Designing a nanobody against a bacterial BON domain-containing protein

Our target is a bacterial BON domain-containing protein, with this sequence: MNNASDDSGTQNTGQSTMPTYQIRLQGHLSPQWTAWFEELTITSEANGVTVLTGPVVDQAALYGLLRKVRNLGMPLLSVMQIAGDAEDQ

Our starting nanobody, numbered straight along the chain and not by an antibody scheme, is: EVQLVESGGGLVQPGGSLRLSCAASGRSISFDLMAWYRQAPGKGRELVAGIFLEFPPRYADSVKGRFTISRDNAKNTLYLQMNSLRPEDTAVYYCAATRLRGGYLSIDDERAYDYWGQGTLVTVSS

Predicted complex (target, then binder):
Amino acid sequence: MNNASDDSGTQNTGQSTMPTYQIRLQGHLSPQWTAWFEELTITSEANGVTVLTGPVVDQAALYGLLRKVRNLGMPLLSVMQIAGDAEDQ
Amino acid sequence: EVQLVESGGGLVQPGGSLRLSCAASGRSISFDLMAWYRQAPGKGRELVAGIFLEFPPRYADSVKGRFTISRDNAKNTLYLQMNSLRPEDTAVYYCAATRLRGGYLSIDDERAYDYWGQGTLVTVSS
């Protein structure tokens, strides 16, 4: 329990349960675009695939991120939660 | 849930064109990942093209530049325009749909799709 409710150092909404997602895109994205996605890690895989990895707090944030990612103009391959709690309900 | 019915298949000469349609009912497909898959005789099912939200469509390399996937949300219908057809395009073409749930969506993983049509046969031969 958070005993000091005002200025506790405990993050209560995303520390232990915040999901991490991988978004895989077809095509090459130059590393200089990393400034556009400050909370995401951008990596490359074989076959010209770009992977964006980062924390996403909930479903609404995921669709917001997907809209931002769409502006790169690259076809989507997959979206996968790789860490944190799954909210199927 | 959603039912998918493909149409537009047939016999066509090499170099010809066909337009496939996939009529959806039961729900709007606006938020679905939609795809065309195909299965040639004696082969496994493979992705042809997929479309999700406003992302650029994804195409199999073998069909890029020849096929165009599109979606008409007002008609609740997915299309595949197939141009410059080749004998190796001969297959049963399937429409597939799913929604992003449970943290997984993949355009080219056929196991990720919840709903499938019965298929429409395309034969390309001289």

None of these binders has been made or tested, so every structure and binding effect I describe is a prediction.

Here's my read on the first mutant, F55Y: probably no real difference in predicted affinity. Phe55, in the binder's CDR2 loop, rests against the target's Leu66, Val69, Arg70 and Leu76. Tyrosine keeps the packing on the last two and hydrogen-bonds to the backbone of Leu66 and Arg70. The pose shifts, making some neighboring contacts and breaking others, and these changes may cancel. The starting design remains the current lead.

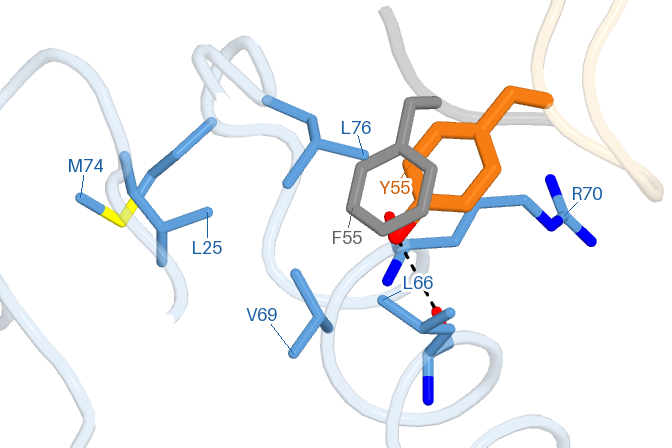
F55Y, with the old side chain in gray, the new one in orange, and target residues including Leu66, Arg70 and Leu76 in blue. In every panel, a dashed line is a polar contact in that particular model; the description keeps to bonds found in a majority of the models.

On the matter of P57L+L105F, predicted binding suffers badly. Pro57 in CDR2 only grazes the target's Pro75, while Leu105 in CDR3 pairs its backbone with the target's Val79. The mutant can't be placed reliably, so we have no new contacts to read. Losing proline's stiffness or adding a bulky ring could be responsible, and we keep neither substitution.

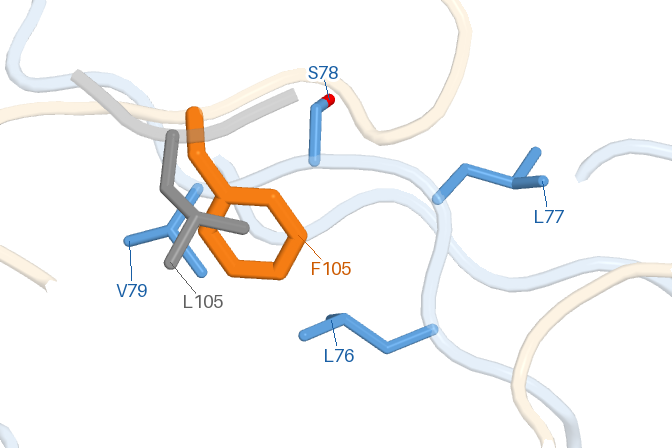
L105F, overlaid on the earlier pose, beside target residues Leu76 through Val79.

The predicted affinity class for F52W is essentially unaltered. Phe52 in CDR2 leans on the target's Leu76, and the larger tryptophan reaches Leu66 as well. That extra hydrophobic contact apparently buys little, so phenylalanine stays.

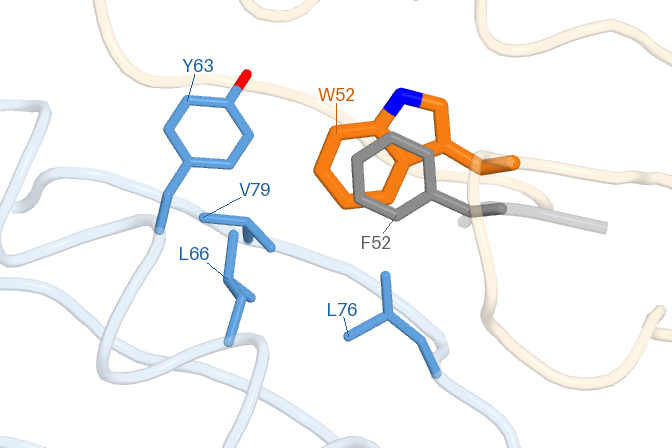
F52W with the target's Tyr63, Leu66, Leu76 and Val79.

With F31E+R58K, the modelled complex seems more tightly bound. Phe31 in CDR1 has no stable partner, but glutamate forms a salt bridge with the target's Arg67 and meets Tyr63 through packing and a backbone hydrogen bond. The binder's Phe52 also picks up the target's Tyr63 and Leu66. In CDR2, Arg58 lies against the target's Leu77, which lysine hardly reaches. I suspect the new charge pair, though the substitutions arrive together. This mutant becomes the current lead.

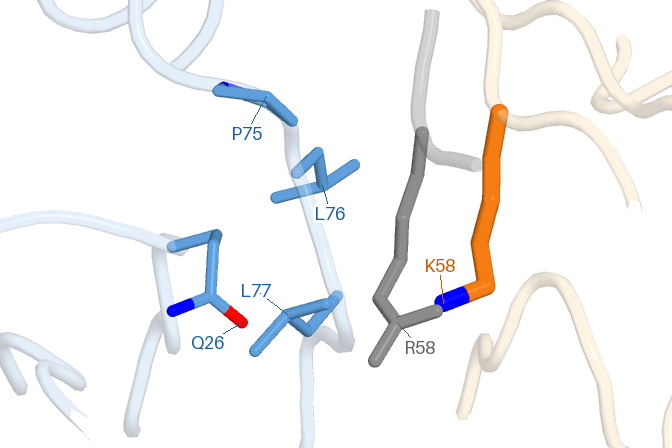
R58K with the target's Gln26, Pro75, Leu76 and Leu77.

The P56M mutant is predicted to engage the target less strongly than the current lead does. Pro56 in CDR2 nestles against a target loop at Gly73, Met74 and Pro75, and methionine loses the Met74 contact. A compact, rigid ring probably fits this loop better than a flexible chain, and we keep it.

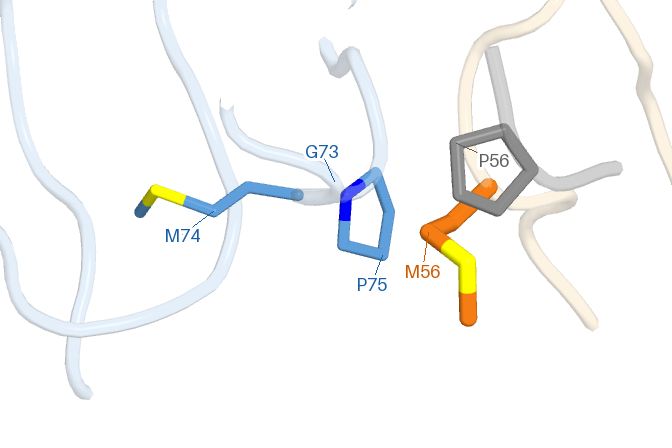
P56M beside the target's Gly73, Met74 and Pro75.

It seems from the prediction that E31A binds less strongly than the current lead. Alanine gives up the salt bridge to the target's Arg67 and the interactions with Tyr63, and the binder's Phe52 loses its hold on Tyr63 and Leu66. Here position 31 changes alone, which supports the idea that glutamate helps secure this target helix. Glu31 stays.

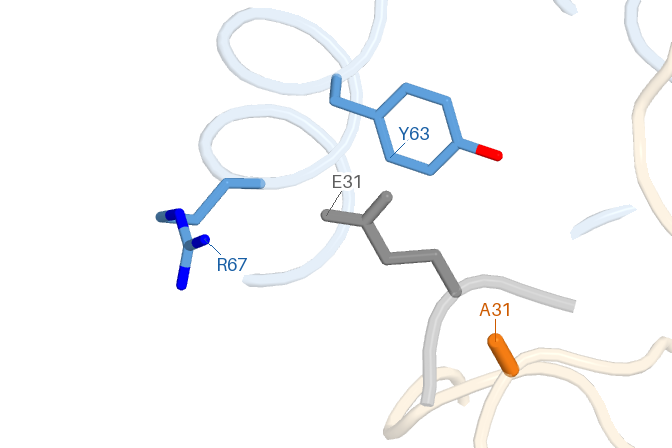
E31A with the target's Tyr63 and Arg67.

Here's my read on K58Y+G102D: probably a gain in predicted affinity. Where Lys58 only brushes the target's Leu77, tyrosine lies against both Pro75 and Leu77, a nonpolar surface that should suit a ring. In CDR3, Gly102 has no lasting contact, and aspartate just reaches the target's Gln81. The binder's Ile107 gains packing on Leu77, while its Glu31 and Phe52 lose theirs on Tyr63. Tyrosine looks the likelier contributor, but I can't separate the two. Both enter the current lead.

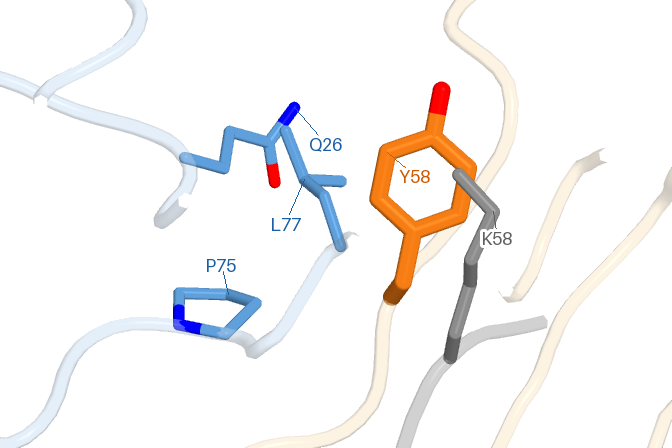
K58Y with the target's Gln26, Pro75 and Leu77.

As for F55W+Y58K, predicted binding suffers greatly. Trp55 keeps phenylalanine's partners and adds the target's Pro75, but Lys58 holds neither Pro75 nor Leu77. The binder's Pro56 also comes away from Gly73 and Met74, and its Ile107 stops packing against Leu77. Losing tyrosine may be costly, and the bigger ring may disturb its neighbors. We discard both.

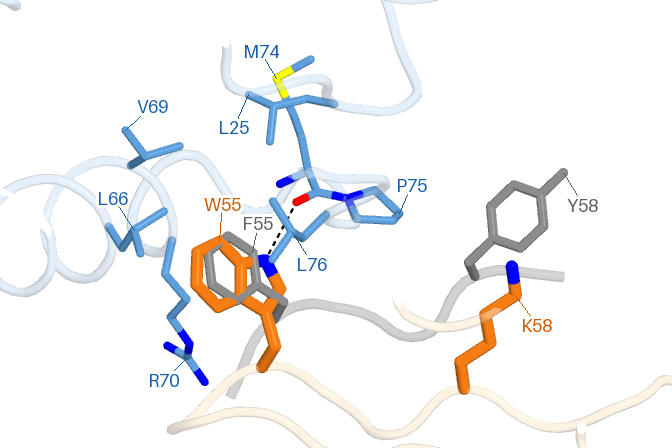
F55W+Y58K with target residues including Leu66, Val69, Arg70, Pro75 and Leu76.

The predicted affinity class for Y104V+S106H is compromised. Both positions lie in CDR3, alongside a target strand. Tyr104 covers the target's Met80, whereas valine merely skims Val79. Ser106 lightly touches the target's Leu77 and Ser78, and histidine settles more firmly on Ser78. My inference is that this fails to repay the loss of an aromatic ring against methionine. The current lead stands.

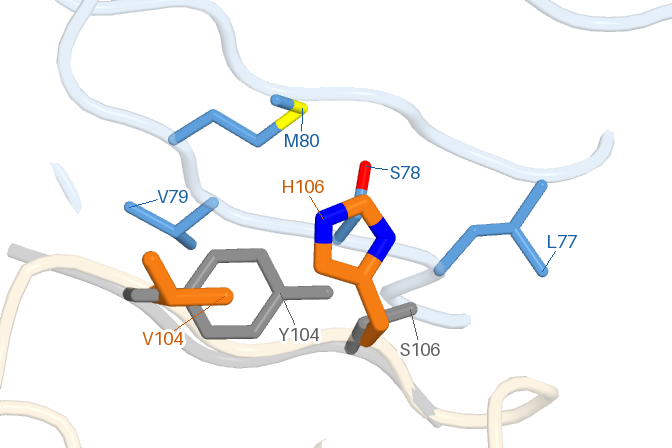
Y104V+S106H along target residues Leu77 through Met80.

With P57V, the modelled complex seems more loosely bound. Proline and valine both make only glancing contact with the target's Pro75, so the contacts don't explain this one. Proline restricts the backbone and may help shape CDR2, and we retain it.

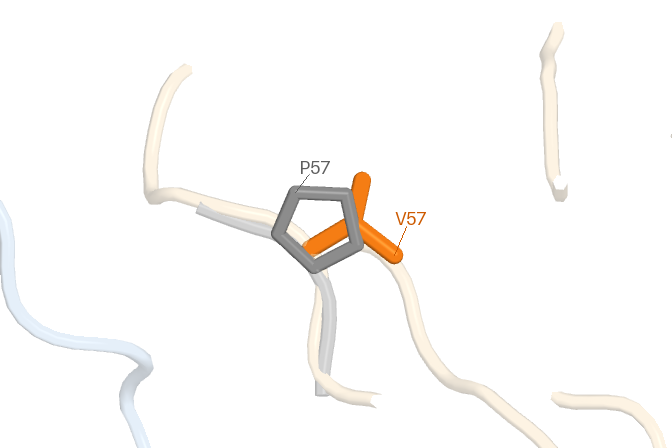
P57V, with no target residue near enough to draw.

The F52K+P56G mutant is expected to engage the target less strongly than the current lead does. Phe52's contact with the target's Leu76 disappears, as does Pro56's fit against the target loop. The binder adopts a different pose, with Lys52 hydrogen-bonding to the backbone of the target's Asn71 and resting on Leu72, and Gly56 faintly touching Trp36. Added charge and flexibility may undermine the original nonpolar fit. Neither substitution is kept.

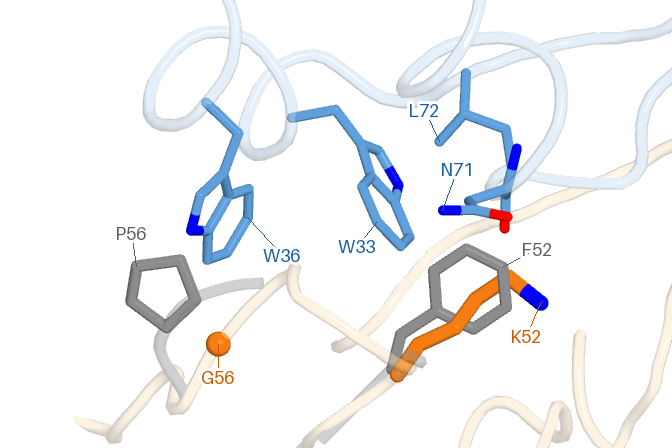
F52K+P56G, with the old binder overlaid on the new pose, near the target's Trp33, Trp36, Asn71 and Leu72.

It seems from the prediction that F52A+F55Q binds far less strongly than the current lead. Both phenylalanines meet the target's Leu76, and Phe55 also spans Leu66, Val69 and Arg70 on the helix. With a methyl group and a polar amide in their places, no dependable pose emerges. Too much hydrophobic surface has probably gone, so both rings stay.

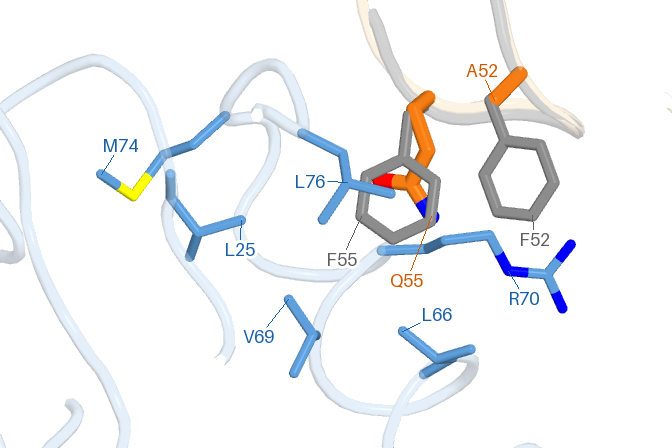
F52A+F55Q, overlaid on the earlier pose, with target residues including Leu66, Val69, Arg70 and Leu76.

Here's my read on F55R+L105E: probably a large loss in predicted affinity. Again the binder's placement is uncertain. In the old pose, Arg55 would bring a positive charge into Phe55's largely nonpolar site, next to the target's own Arg70. Glu105 could in principle keep leucine's backbone bond to the target's Val79, but would put a charge beside that strand. Either could hurt, and we drop both.

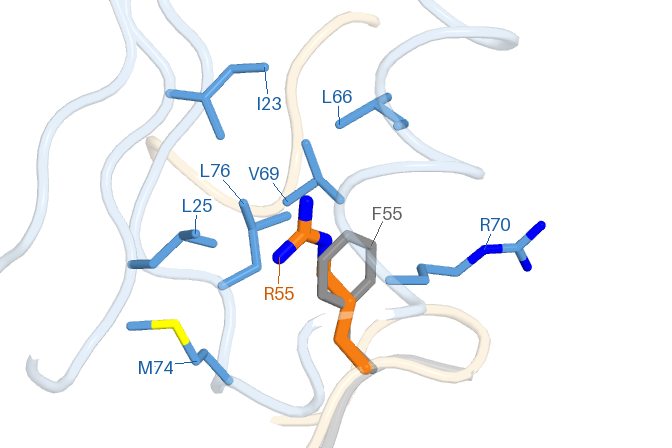
F55R, overlaid on the earlier pose, with target residues including Leu66, Val69, Arg70 and Leu76.

When it comes to Y58I, predicted binding suffers. Isoleucine keeps tyrosine's partners on the target, Pro75 and Leu77, and even adds Gln26, so the contacts alone don't account for the loss. Perhaps a flat ring fits this surface better than a branched chain. We keep Tyr58.

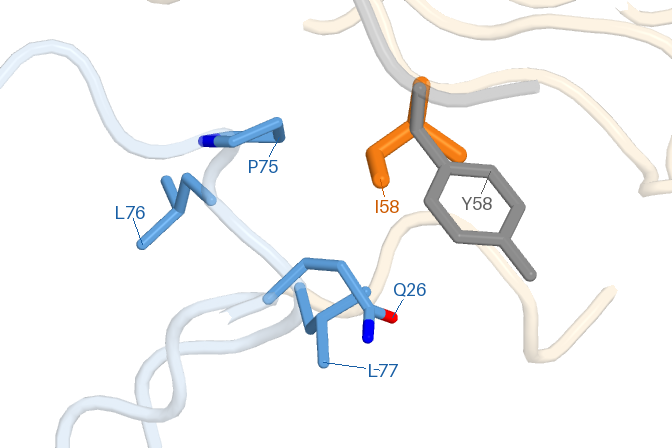
Y58I with the target's Gln26, Pro75, Leu76 and Leu77.

The predicted affinity class for F55D+Y58L is severely compromised, and there is no trustworthy pose to inspect. Aspartate would put a small charged group where Phe55 meets the target's Leu66, Val69 and Leu76, and burying a charge is expensive. Leucine also removes the ring that lies on the target's Pro75 and Leu77. Both may contribute, and neither goes forward.

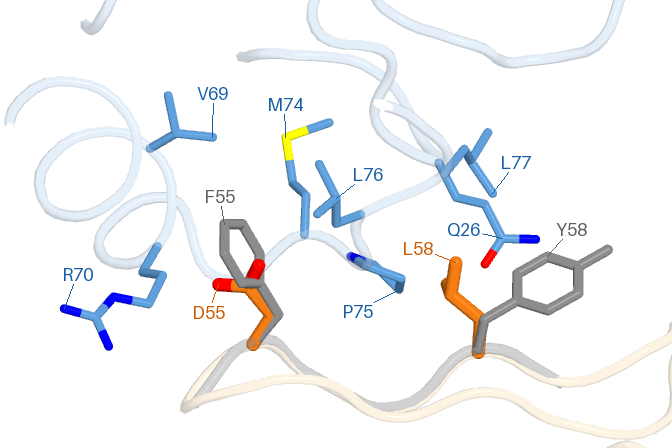
F55D+Y58L, overlaid on the earlier pose, with target residues including Val69, Arg70, Pro75, Leu76 and Leu77.

With R111N, the modelled complex seems about as tightly bound as before. Neither arginine nor asparagine at this CDR3 position makes a persistent contact with the target, which may be why the charge matters so little. The current lead keeps Arg111.

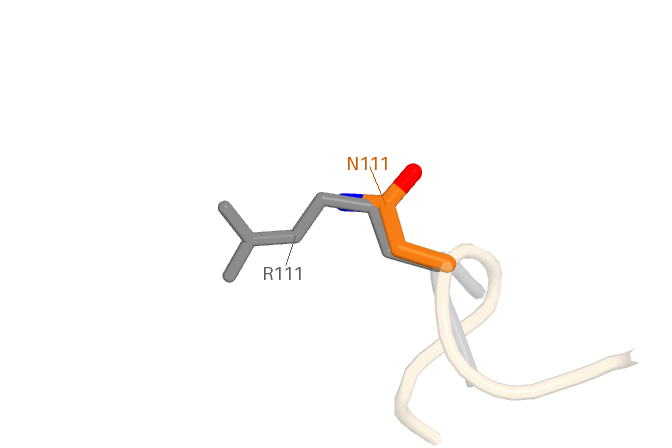
R111N, with no target residue close enough to show.

The D108A mutant is predicted to engage the target more strongly than the current lead does. Neither aspartate nor alanine at this CDR3 position has a regular partner on the target, so the contacts offer no explanation. Removing the negative charge might alter the loop's shape or electrostatics, but that is conjecture. We keep Ala108.

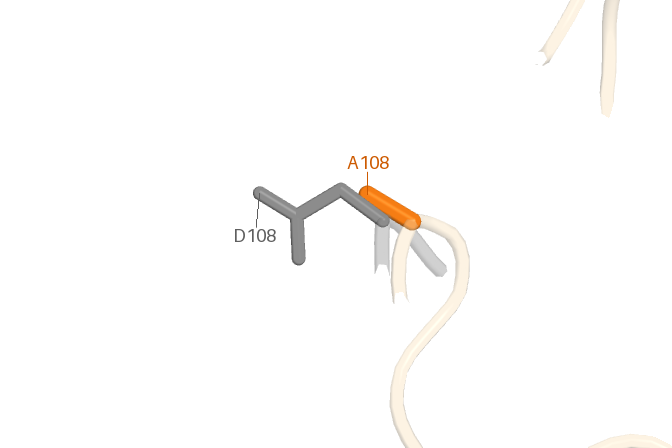
D108A, with no target residue within drawing range.

The best design overall therefore carries F31E+R58Y+G102D+D108A. It is predicted to bind far better than the starting nanobody, with moderate confidence in the modelled interface.

Here is its sequence: EVQLVESGGGLVQPGGSLRLSCAASGRSISEDLMAWYRQAPGKGRELVAGIFLEFPPYYADSVKGRFTISRDNAKNTLYLQMNSLRPEDTAVYYCAATRLRDGYLSIADERAYDYWGQGTLVTVSS

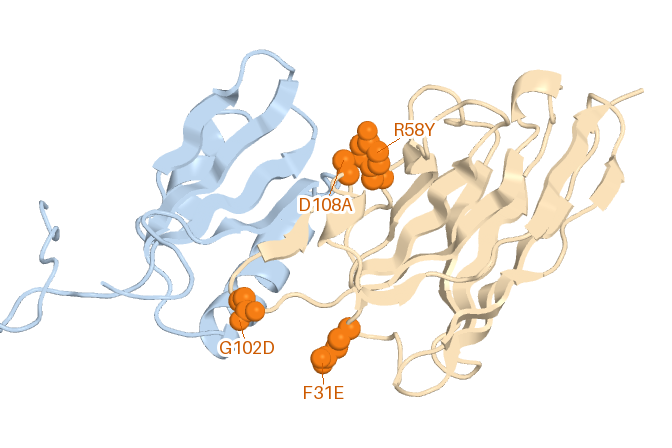
The whole final complex, with the target in pale blue, the binder in pale orange, and side chains that differ from the start as orange spheres.

So what does this target want from a binder? The predictions favor a hydrophobic CDR2 fitted against the target's helix and the loop that follows it. That means phenylalanine at binder position 55 for the patch around the target's Leu66, Val69 and Leu76, with tyrosine tolerated, and an aromatic ring at 52, where tryptophan does about as well as phenylalanine. They favor prolines at binder positions 56 and 57, and tyrosine at 58 against the target's Leu77. Acidic side chains suit the helix's arginines: the binder's Glu54 pairs with Arg70, and its Glu31 is preferred to alanine, although the bridge to Arg67 is not among the final model's contacts.

In CDR3, the binder's Gly103, Leu105 and Ile107 make backbone hydrogen bonds with the target's Gln81, Val79 and Leu77, and its Tyr104 supplies a ring for the target's Met80. The binder's Leu53 and Leu100 add nonpolar packing around the target's Tyr63. None of these positions is varied alone, so their side-chain preferences are less certain.

The predictions argue against replacing the CDR2 prolines and, on the evidence of double mutants, against charged or small polar residues at 55 and against stripping the rings from 52 or 104. They also caution us against choosing a side chain just because it touches more of the target, since an added contact can come with unchanged or weaker predicted binding.